# Design review: a minibinder against a bacterial protein-tyrosine-phosphatase

The target was a bacterial protein-tyrosine-phosphatase.

Target sequence: MKKILFVCHGNICRSAMAEFIMKDLVKKEEMSDQFYIESAATSTEELGNDMYAPAKQKLREKGIPFSRHYARQVTKKDYKLFDYILVMDSNNQRNIKRIIPHNPDHKIHLLLDGKNIADPWYTDDFETAYQDILKGCQTWLDRIIWKKY

Starting binder sequence: QLNLSPEAQLQFRKFREQIGEFGLVLEDNEGGEDEALVEENRAQIDEHYRKKILPIIEEELRRQQ

Nothing was measured in the laboratory: all structures and effects on binding are a model's predictions.

## The contacts with target N91, R98 and D124

Step 1 made two mutations in the starting binder, which served as the first reference: L to E at position 24 and N to S at position 41. The variant was predicted to bind more weakly. Binder L24 had grazed target N95 and R98, and binder N41 had hydrogen-bonded to target N91. Serine may be too short to keep that bond, but the variant could not be placed reliably, so its contacts were unknown.

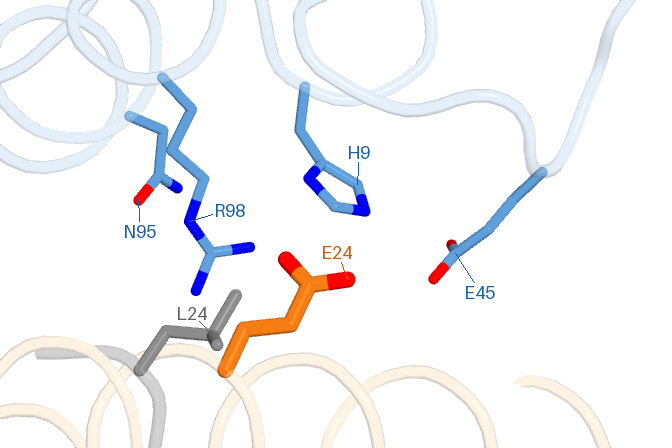
L to E at position 24, with the old side chain gray, the new one orange, and target H9, E45, N95 and R98 blue. The close-ups each come from a single predicted structure, whose polar contacts are dashed; the description keeps to bonds found in a majority of the models.

Step 2 tried N to Q at position 41 with K to V at position 52, and was expected to reduce affinity greatly. Binder K52 had rested against target D124 in a salt bridge, which valine cannot form, and the longer amide at position 41 may have been misaligned with target N91. No dependable structure emerged to check either idea, and the starting design remained the reference.

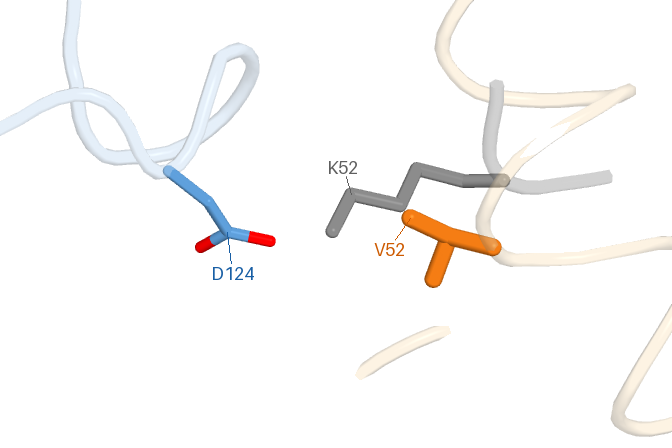
K to V at position 52, shown with target D124.

## Target W121 and Y122, and the helix from S90 to R98

Step 3 combined Q to A at position 18 with H to F at position 48. This design was predicted to bind much more tightly and became the reference. Both positions lay against target Y122 before and after, and binder A18 added a hydrogen bond to it through its backbone. Binder L10 and R13 settled onto target W121, and R13 paired with target E46, although binder E40 lost its bond to target N116. Alanine plausibly allowed a closer approach while phenylalanine offered the tyrosine a nonpolar face, but their contributions could not be separated.

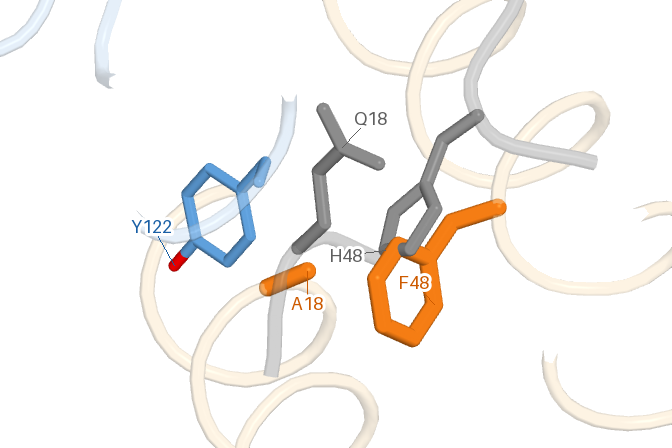
Q to A at position 18 and H to F at position 48, shown with target Y122.

Step 4, L to R at position 24 with D to G at position 34, was predicted to be deleterious and was dropped. In the reference, binder L24 packed against target N95 and R98; arginine only brushed target H9, E45 and R98. Glycine removed the binder loop's packing and salt bridge with target R94, and the A18 backbone bond also disappeared. New contacts, including a hydrogen bond from binder E21 to target N95, apparently did not compensate.

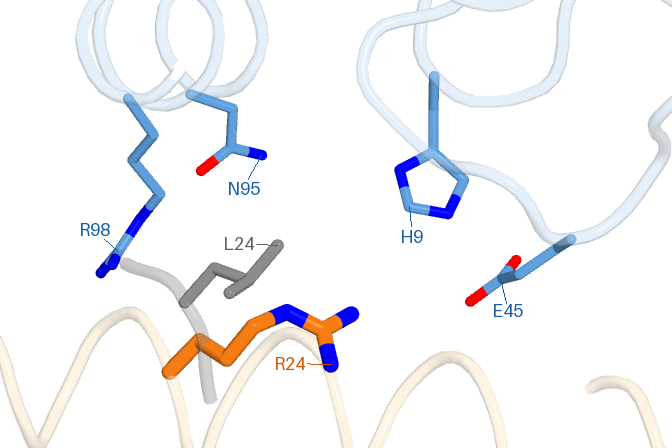
L to R at position 24, shown with target H9, E45, N95 and R98.

Step 5 paired L to V at position 10 with N to S at position 41, and binding was predicted to be much weaker. Valine kept leucine's contact with target W121. Serine, however, lost the hydrogen bond to target N91, and binder E21 let go of N91 too. That double loss seemed the likelier cause, though neither mutation was tested alone.

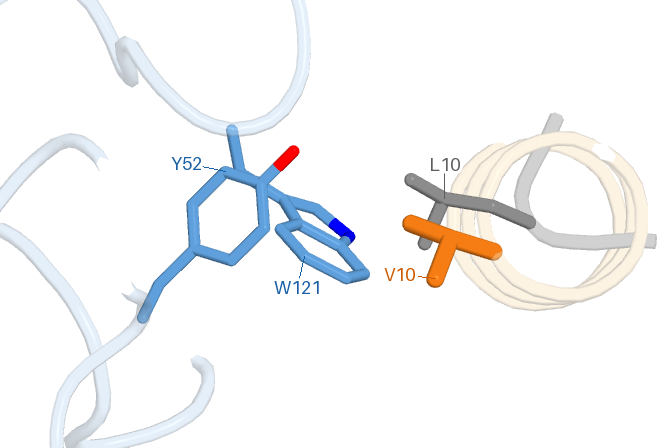
L to V at position 10, shown with target Y52 and W121.

Step 6 introduced R to K at position 13, E to S at position 17 and K to R at position 51. Together they were expected to enhance affinity, and all three were carried forward. Binder K13 preserved the contacts with target E46 and W121. Binder E17 had held a negative charge near target E45 and E46; serine instead hydrogen-bonded to E45, kept the bond to target W121, and met target Y122 through packing and a backbone bond. Binder R51 bonded to the backbone of Y122, where lysine had made no lasting contact. Relief of repulsion and the added bonds probably both helped.

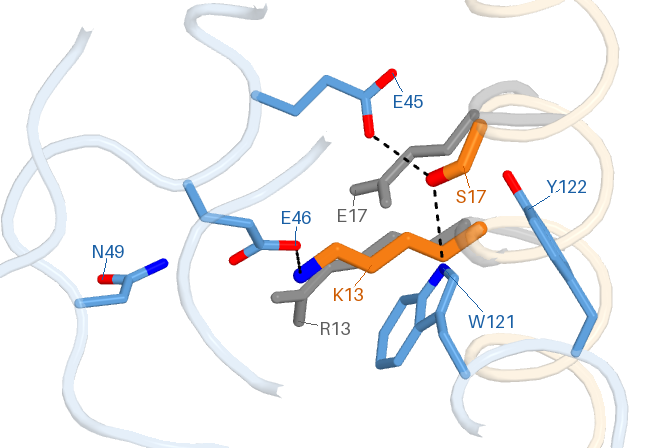
E to S at position 17 and R to K at position 13, shown with target E45, E46, W121 and Y122.

## Around target H9, N91 and Y122

Step 7 changed E to Q at position 21 and D to P at position 34, a pair predicted to be strongly deleterious. Glutamine still lay against target H9 and N91 and removed a like charge near target D89 and D119, but it lost glutamate's hydrogen bonds to target N91 and Y122. Proline gave up the salt bridge with target R94, and binder S17 lost its bond to target W121. Here, easing repulsion seemingly did not repay the lost polar contacts.

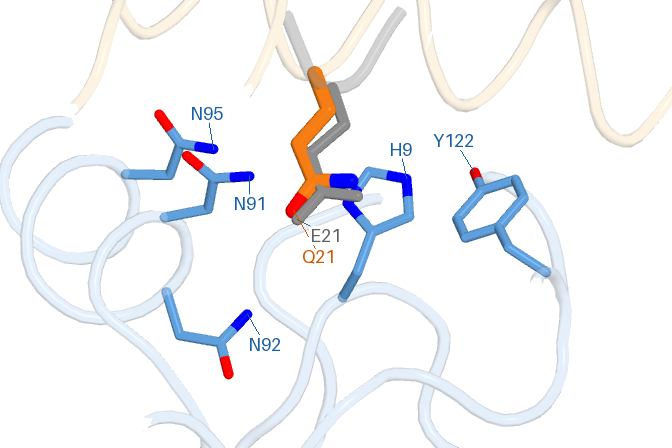
E to Q at position 21, shown with target H9, N91, N95 and Y122.

In step 8, the mutations were S to Y at position 17, E to R at position 21 and D to E at position 34. They were expected to reduce affinity sharply. The model found no trustworthy arrangement for the complex. Binder S17 and E21 had both hydrogen-bonded to target Y122, so two bulky replacements, one reversing a charge, may have disrupted that region. The longer acid at position 34 might also have fitted target R94 less well.

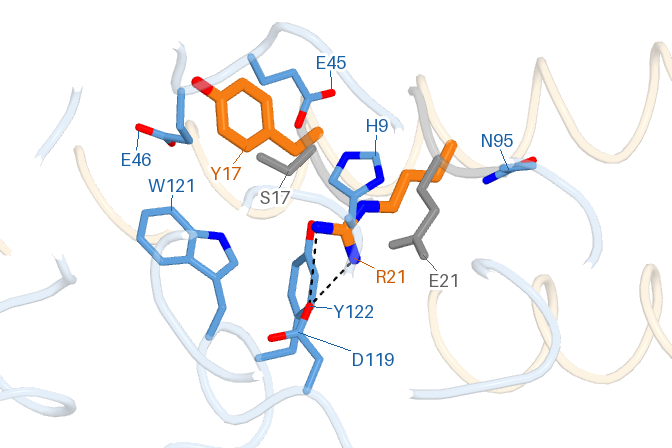
E to R at position 21 and S to Y at position 17, shown with target H9, E45, D119, W121 and Y122.

Step 9, E to L at position 21 with E to D at position 27, gave a design predicted to bind far more weakly. Leucine touched target N91 but lost the contact with target H9 and could make neither of glutamate's hydrogen bonds. Binder S17 again lost its bond to target W121. Aspartate, one carbon shorter than binder E27, hardly reached target R98, suggesting that this salt bridge needed length as well as charge.

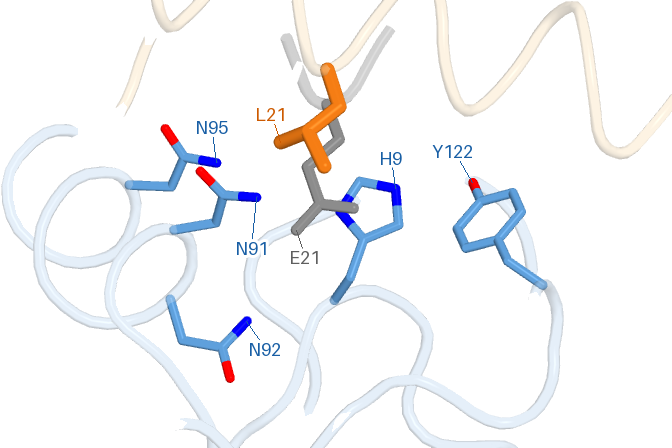
E to L at position 21, shown with target H9, N91, N92 and Y122.

Step 10 brought K to R at position 13, A to E at position 18 and D to W at position 34. The set was predicted to be highly deleterious, and its binding geometry was uncertain. Arginine at position 13 had already paired with target E46 in an earlier reference, which made the other mutations more suspect. Glutamate added bulk and charge where binder A18 had met target Y122, and tryptophan could not replace the salt bridge with target R94.

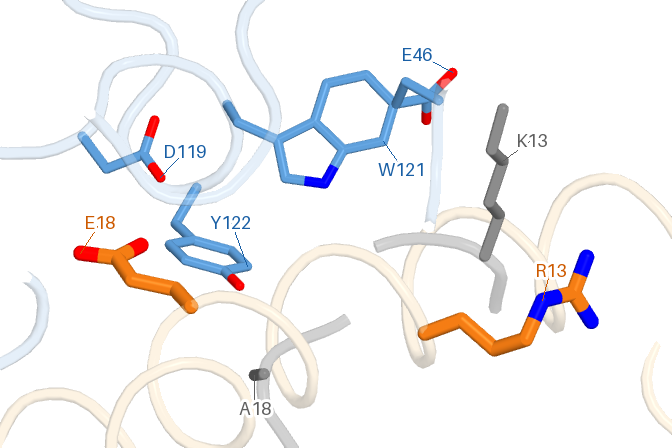
A to E at position 18 and K to R at position 13, overlaid on the reference's pose, with target E46, D119, W121 and Y122.

Step 11 tested S to P at position 17 and E to Q at position 27. Much weaker binding was predicted, with no reliable placement of the binder. Proline lacks serine's hydroxyl and tends to distort helices, so it may have undone the bonds to target E45, W121 and Y122. Glutamine also removed the charge that had paired with target R98. The design from step 6 remained the reference.

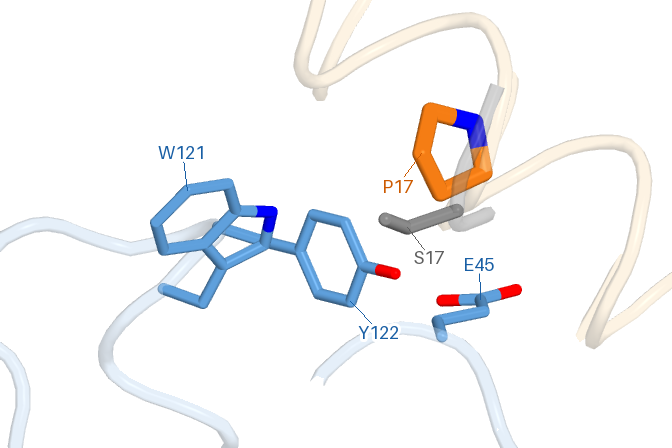
S to P at position 17, shown with target E45, W121 and Y122.

## The target's basic patch and acidic loops

Step 12 made V to A at position 25, D to L at position 28 and F to P at position 48, and was expected to reduce affinity. Binder V25 had contacted target N91 and N95, binder D28 had engaged target R94 and R98, and binder F48 had lain against target Y122. None of the replacements held a consistent contact. Binder E21 lost target N91, and binder D34 its salt bridge with target R94. New packing by binder F22 on N91 and Y122 perhaps cushioned these losses.

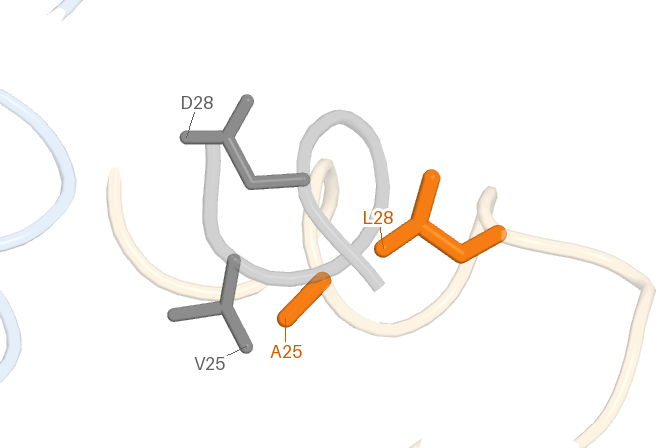
D to L at position 28 and V to A at position 25, with the old binder overlaid on the new pose and no target residue near enough to draw.

With K to L at position 14 and D to Q at position 28, step 13 was predicted to bind much more weakly. Binder K14 had packed against target W121, bonded to its backbone and paired with target D124, while binder D28 had paired with target R98. Neutral replacements could sustain neither salt bridge, a plausible explanation that the poorly defined complex could not confirm.

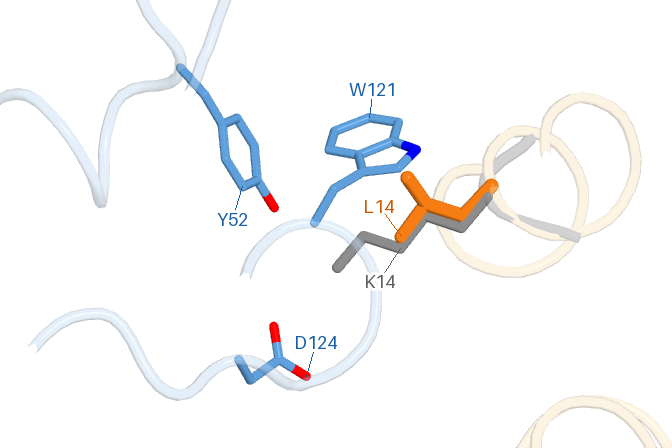
K to L at position 14, overlaid on the reference's pose, with target Y52, W121 and D124.

Step 14 tried S to F at position 17 and N to H at position 29, which were predicted to be deleterious. Phenylalanine lay across target E45, E46 and W121 without serine's hydrogen bonds, and binder D28 lost its salt bridge with target R98. Position 29 only skimmed target R94 in either form, so the cost more likely came from placing a large nonpolar ring beside acidic side chains.

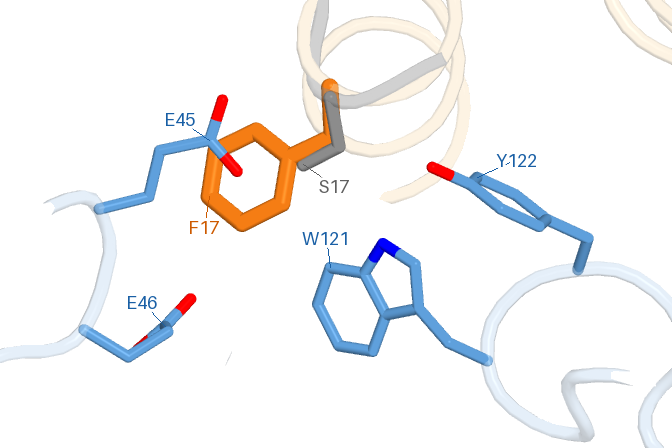
S to F at position 17, shown with target E45, E46, W121 and Y122.

## The binder's second helix and the contacts with target R98

Step 15 changed R to K at position 42 and I to V at position 45. The pair was predicted to be beneficial, and this design became the reference. Neither binder position had a stable target contact before or after. Elsewhere, binder D28 gained a salt bridge with target R94 and binder Q44 met target Y122. Binder E21 lost its packing on target N91 and its proximity to target D89, and binder L24 left target N95. A small shift of the helices was possible, but the contacts did not clearly explain the gain.

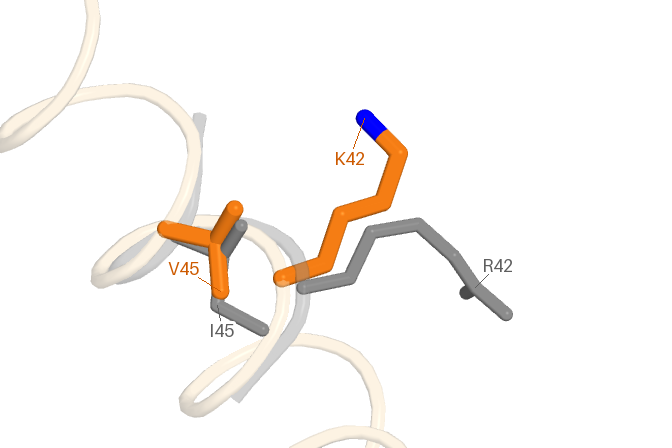
R to K at position 42 and I to V at position 45, with no target residue near enough to draw.

Step 16 combined L to W at position 24, N to T at position 41 and R to F at position 51. It was expected to reduce affinity. Tryptophan extended leucine's contact with target R98 to target T42, S43 and N95. However, binder positions 21 and 41 both lost their bonds to target N91, position 51 lost the backbone of target Y122, and binder D28 lost its bonds to target R94. Broader packing appeared not to offset these polar losses.

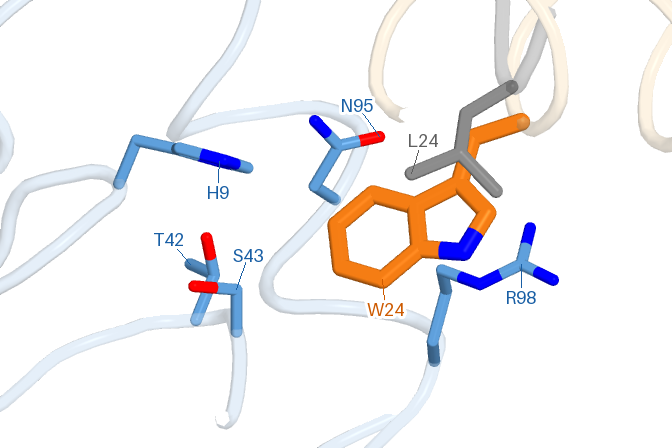
L to W at position 24, shown with target T42, S43, N95 and R98.

Step 17 revisited E to L at position 21, now with E to G at position 27, and binding was predicted to be far weaker. Leucine rested on target N91 without bonding to it or to target Y122, and glycine abandoned the salt bridge with target R98. Binder S17 lost its bond to target W121, as in steps 7 and 9, suggesting that binder E21 helped position this neighbour one helical turn away.

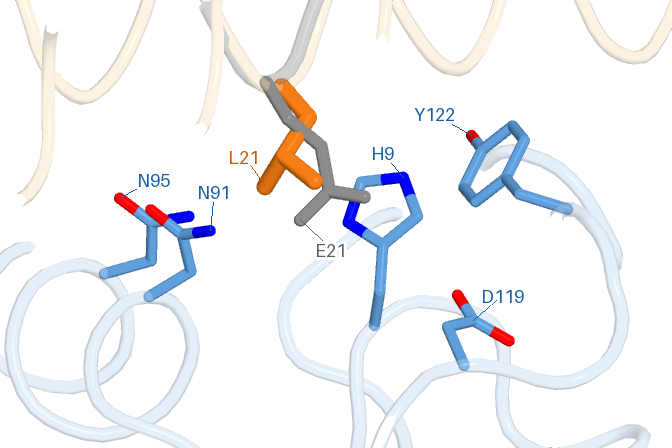
E to L at position 21, shown with target H9, N91, D119 and Y122.

In step 18, E to Q at position 27 and F to Y at position 48 were together predicted to be deleterious. Glutamine kept a hydrogen bond to target R98 in place of the salt bridge, and tyrosine still lay against target Y122. Binder D28 lost its salt bridge with target R94, and binder R51 its bond to the Y122 backbone. Even these conservative mutations seemed to disturb the surrounding polar contacts.

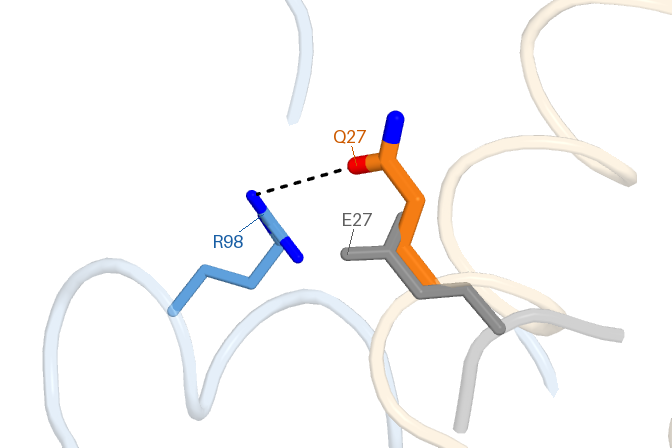
E to Q at position 27, shown with target R98.

Step 19, E to D at position 27 with R to Y at position 51, was predicted to bind more weakly and was not kept. Aspartate again scarcely reached target R98, and tyrosine did not reproduce arginine's hydrogen bond to the backbone of target Y122. Both positions probably benefited from a long, flexible, charged side chain.

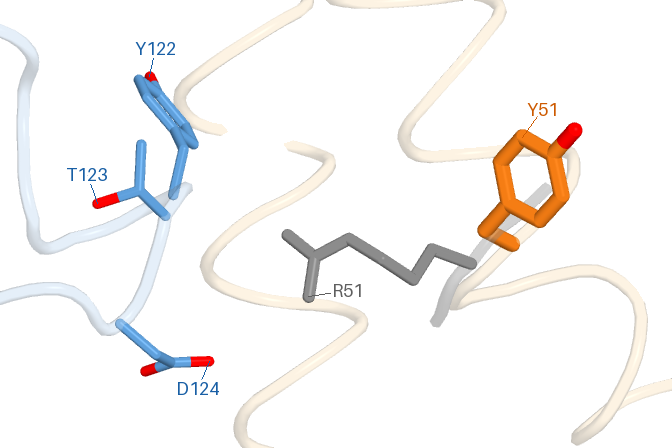
R to Y at position 51, shown with target Y122, T123 and D124.

## The whole interface

The best design came from step 15 and was predicted to bind much more tightly than the start. It carried the mutations from steps 3, 6 and 15, giving binder K13, S17, A18, K42, V45, F48 and R51.

Final binder sequence: QLNLSPEAQLQFKKFRSAIGEFGLVLEDNEGGEDEALVEENKAQVDEFYRRKILPIIEEELRRQQ

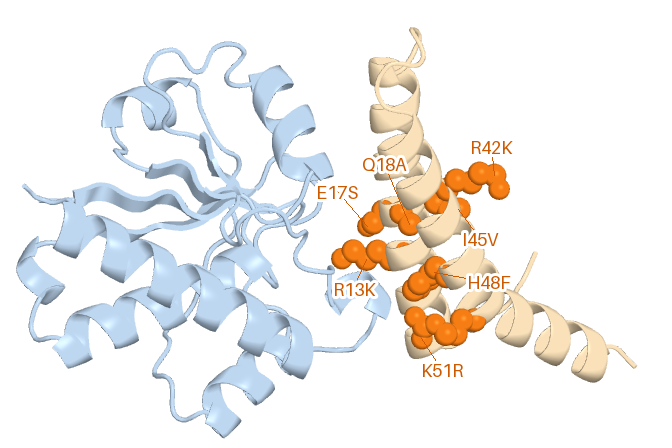
The final complex, with the target pale blue, the binder pale orange and side chains that differ from the start as orange spheres.

Because mutations always came in groups, preferences at single positions remained inferences. Around target W121 and Y122, the predictions favored small binder residues, serine at 17 and alanine at 18, flanked by nonpolar L10 and F48. They also favored positive side chains nearby: binder K13 for target E46, binder K14 and K52 for target D124, and binder R51 for the Y122 backbone.

At target N91, the predictions favored hydrogen bonds from binder E21 and N41, even though E21 sat near target D119. Every variant that replaced either was predicted to bind more weakly. For target R94 and R98, they favored acids at binder positions 27, 28 and 34, with glutamate's reach at 27 and leucine alongside at 24.

The predictions weighed against bulky residues at binder positions 17 and 18, proline in the contacting helices, neutralizing the salt bridges, and trading hydrogen bonds for extra nonpolar surface.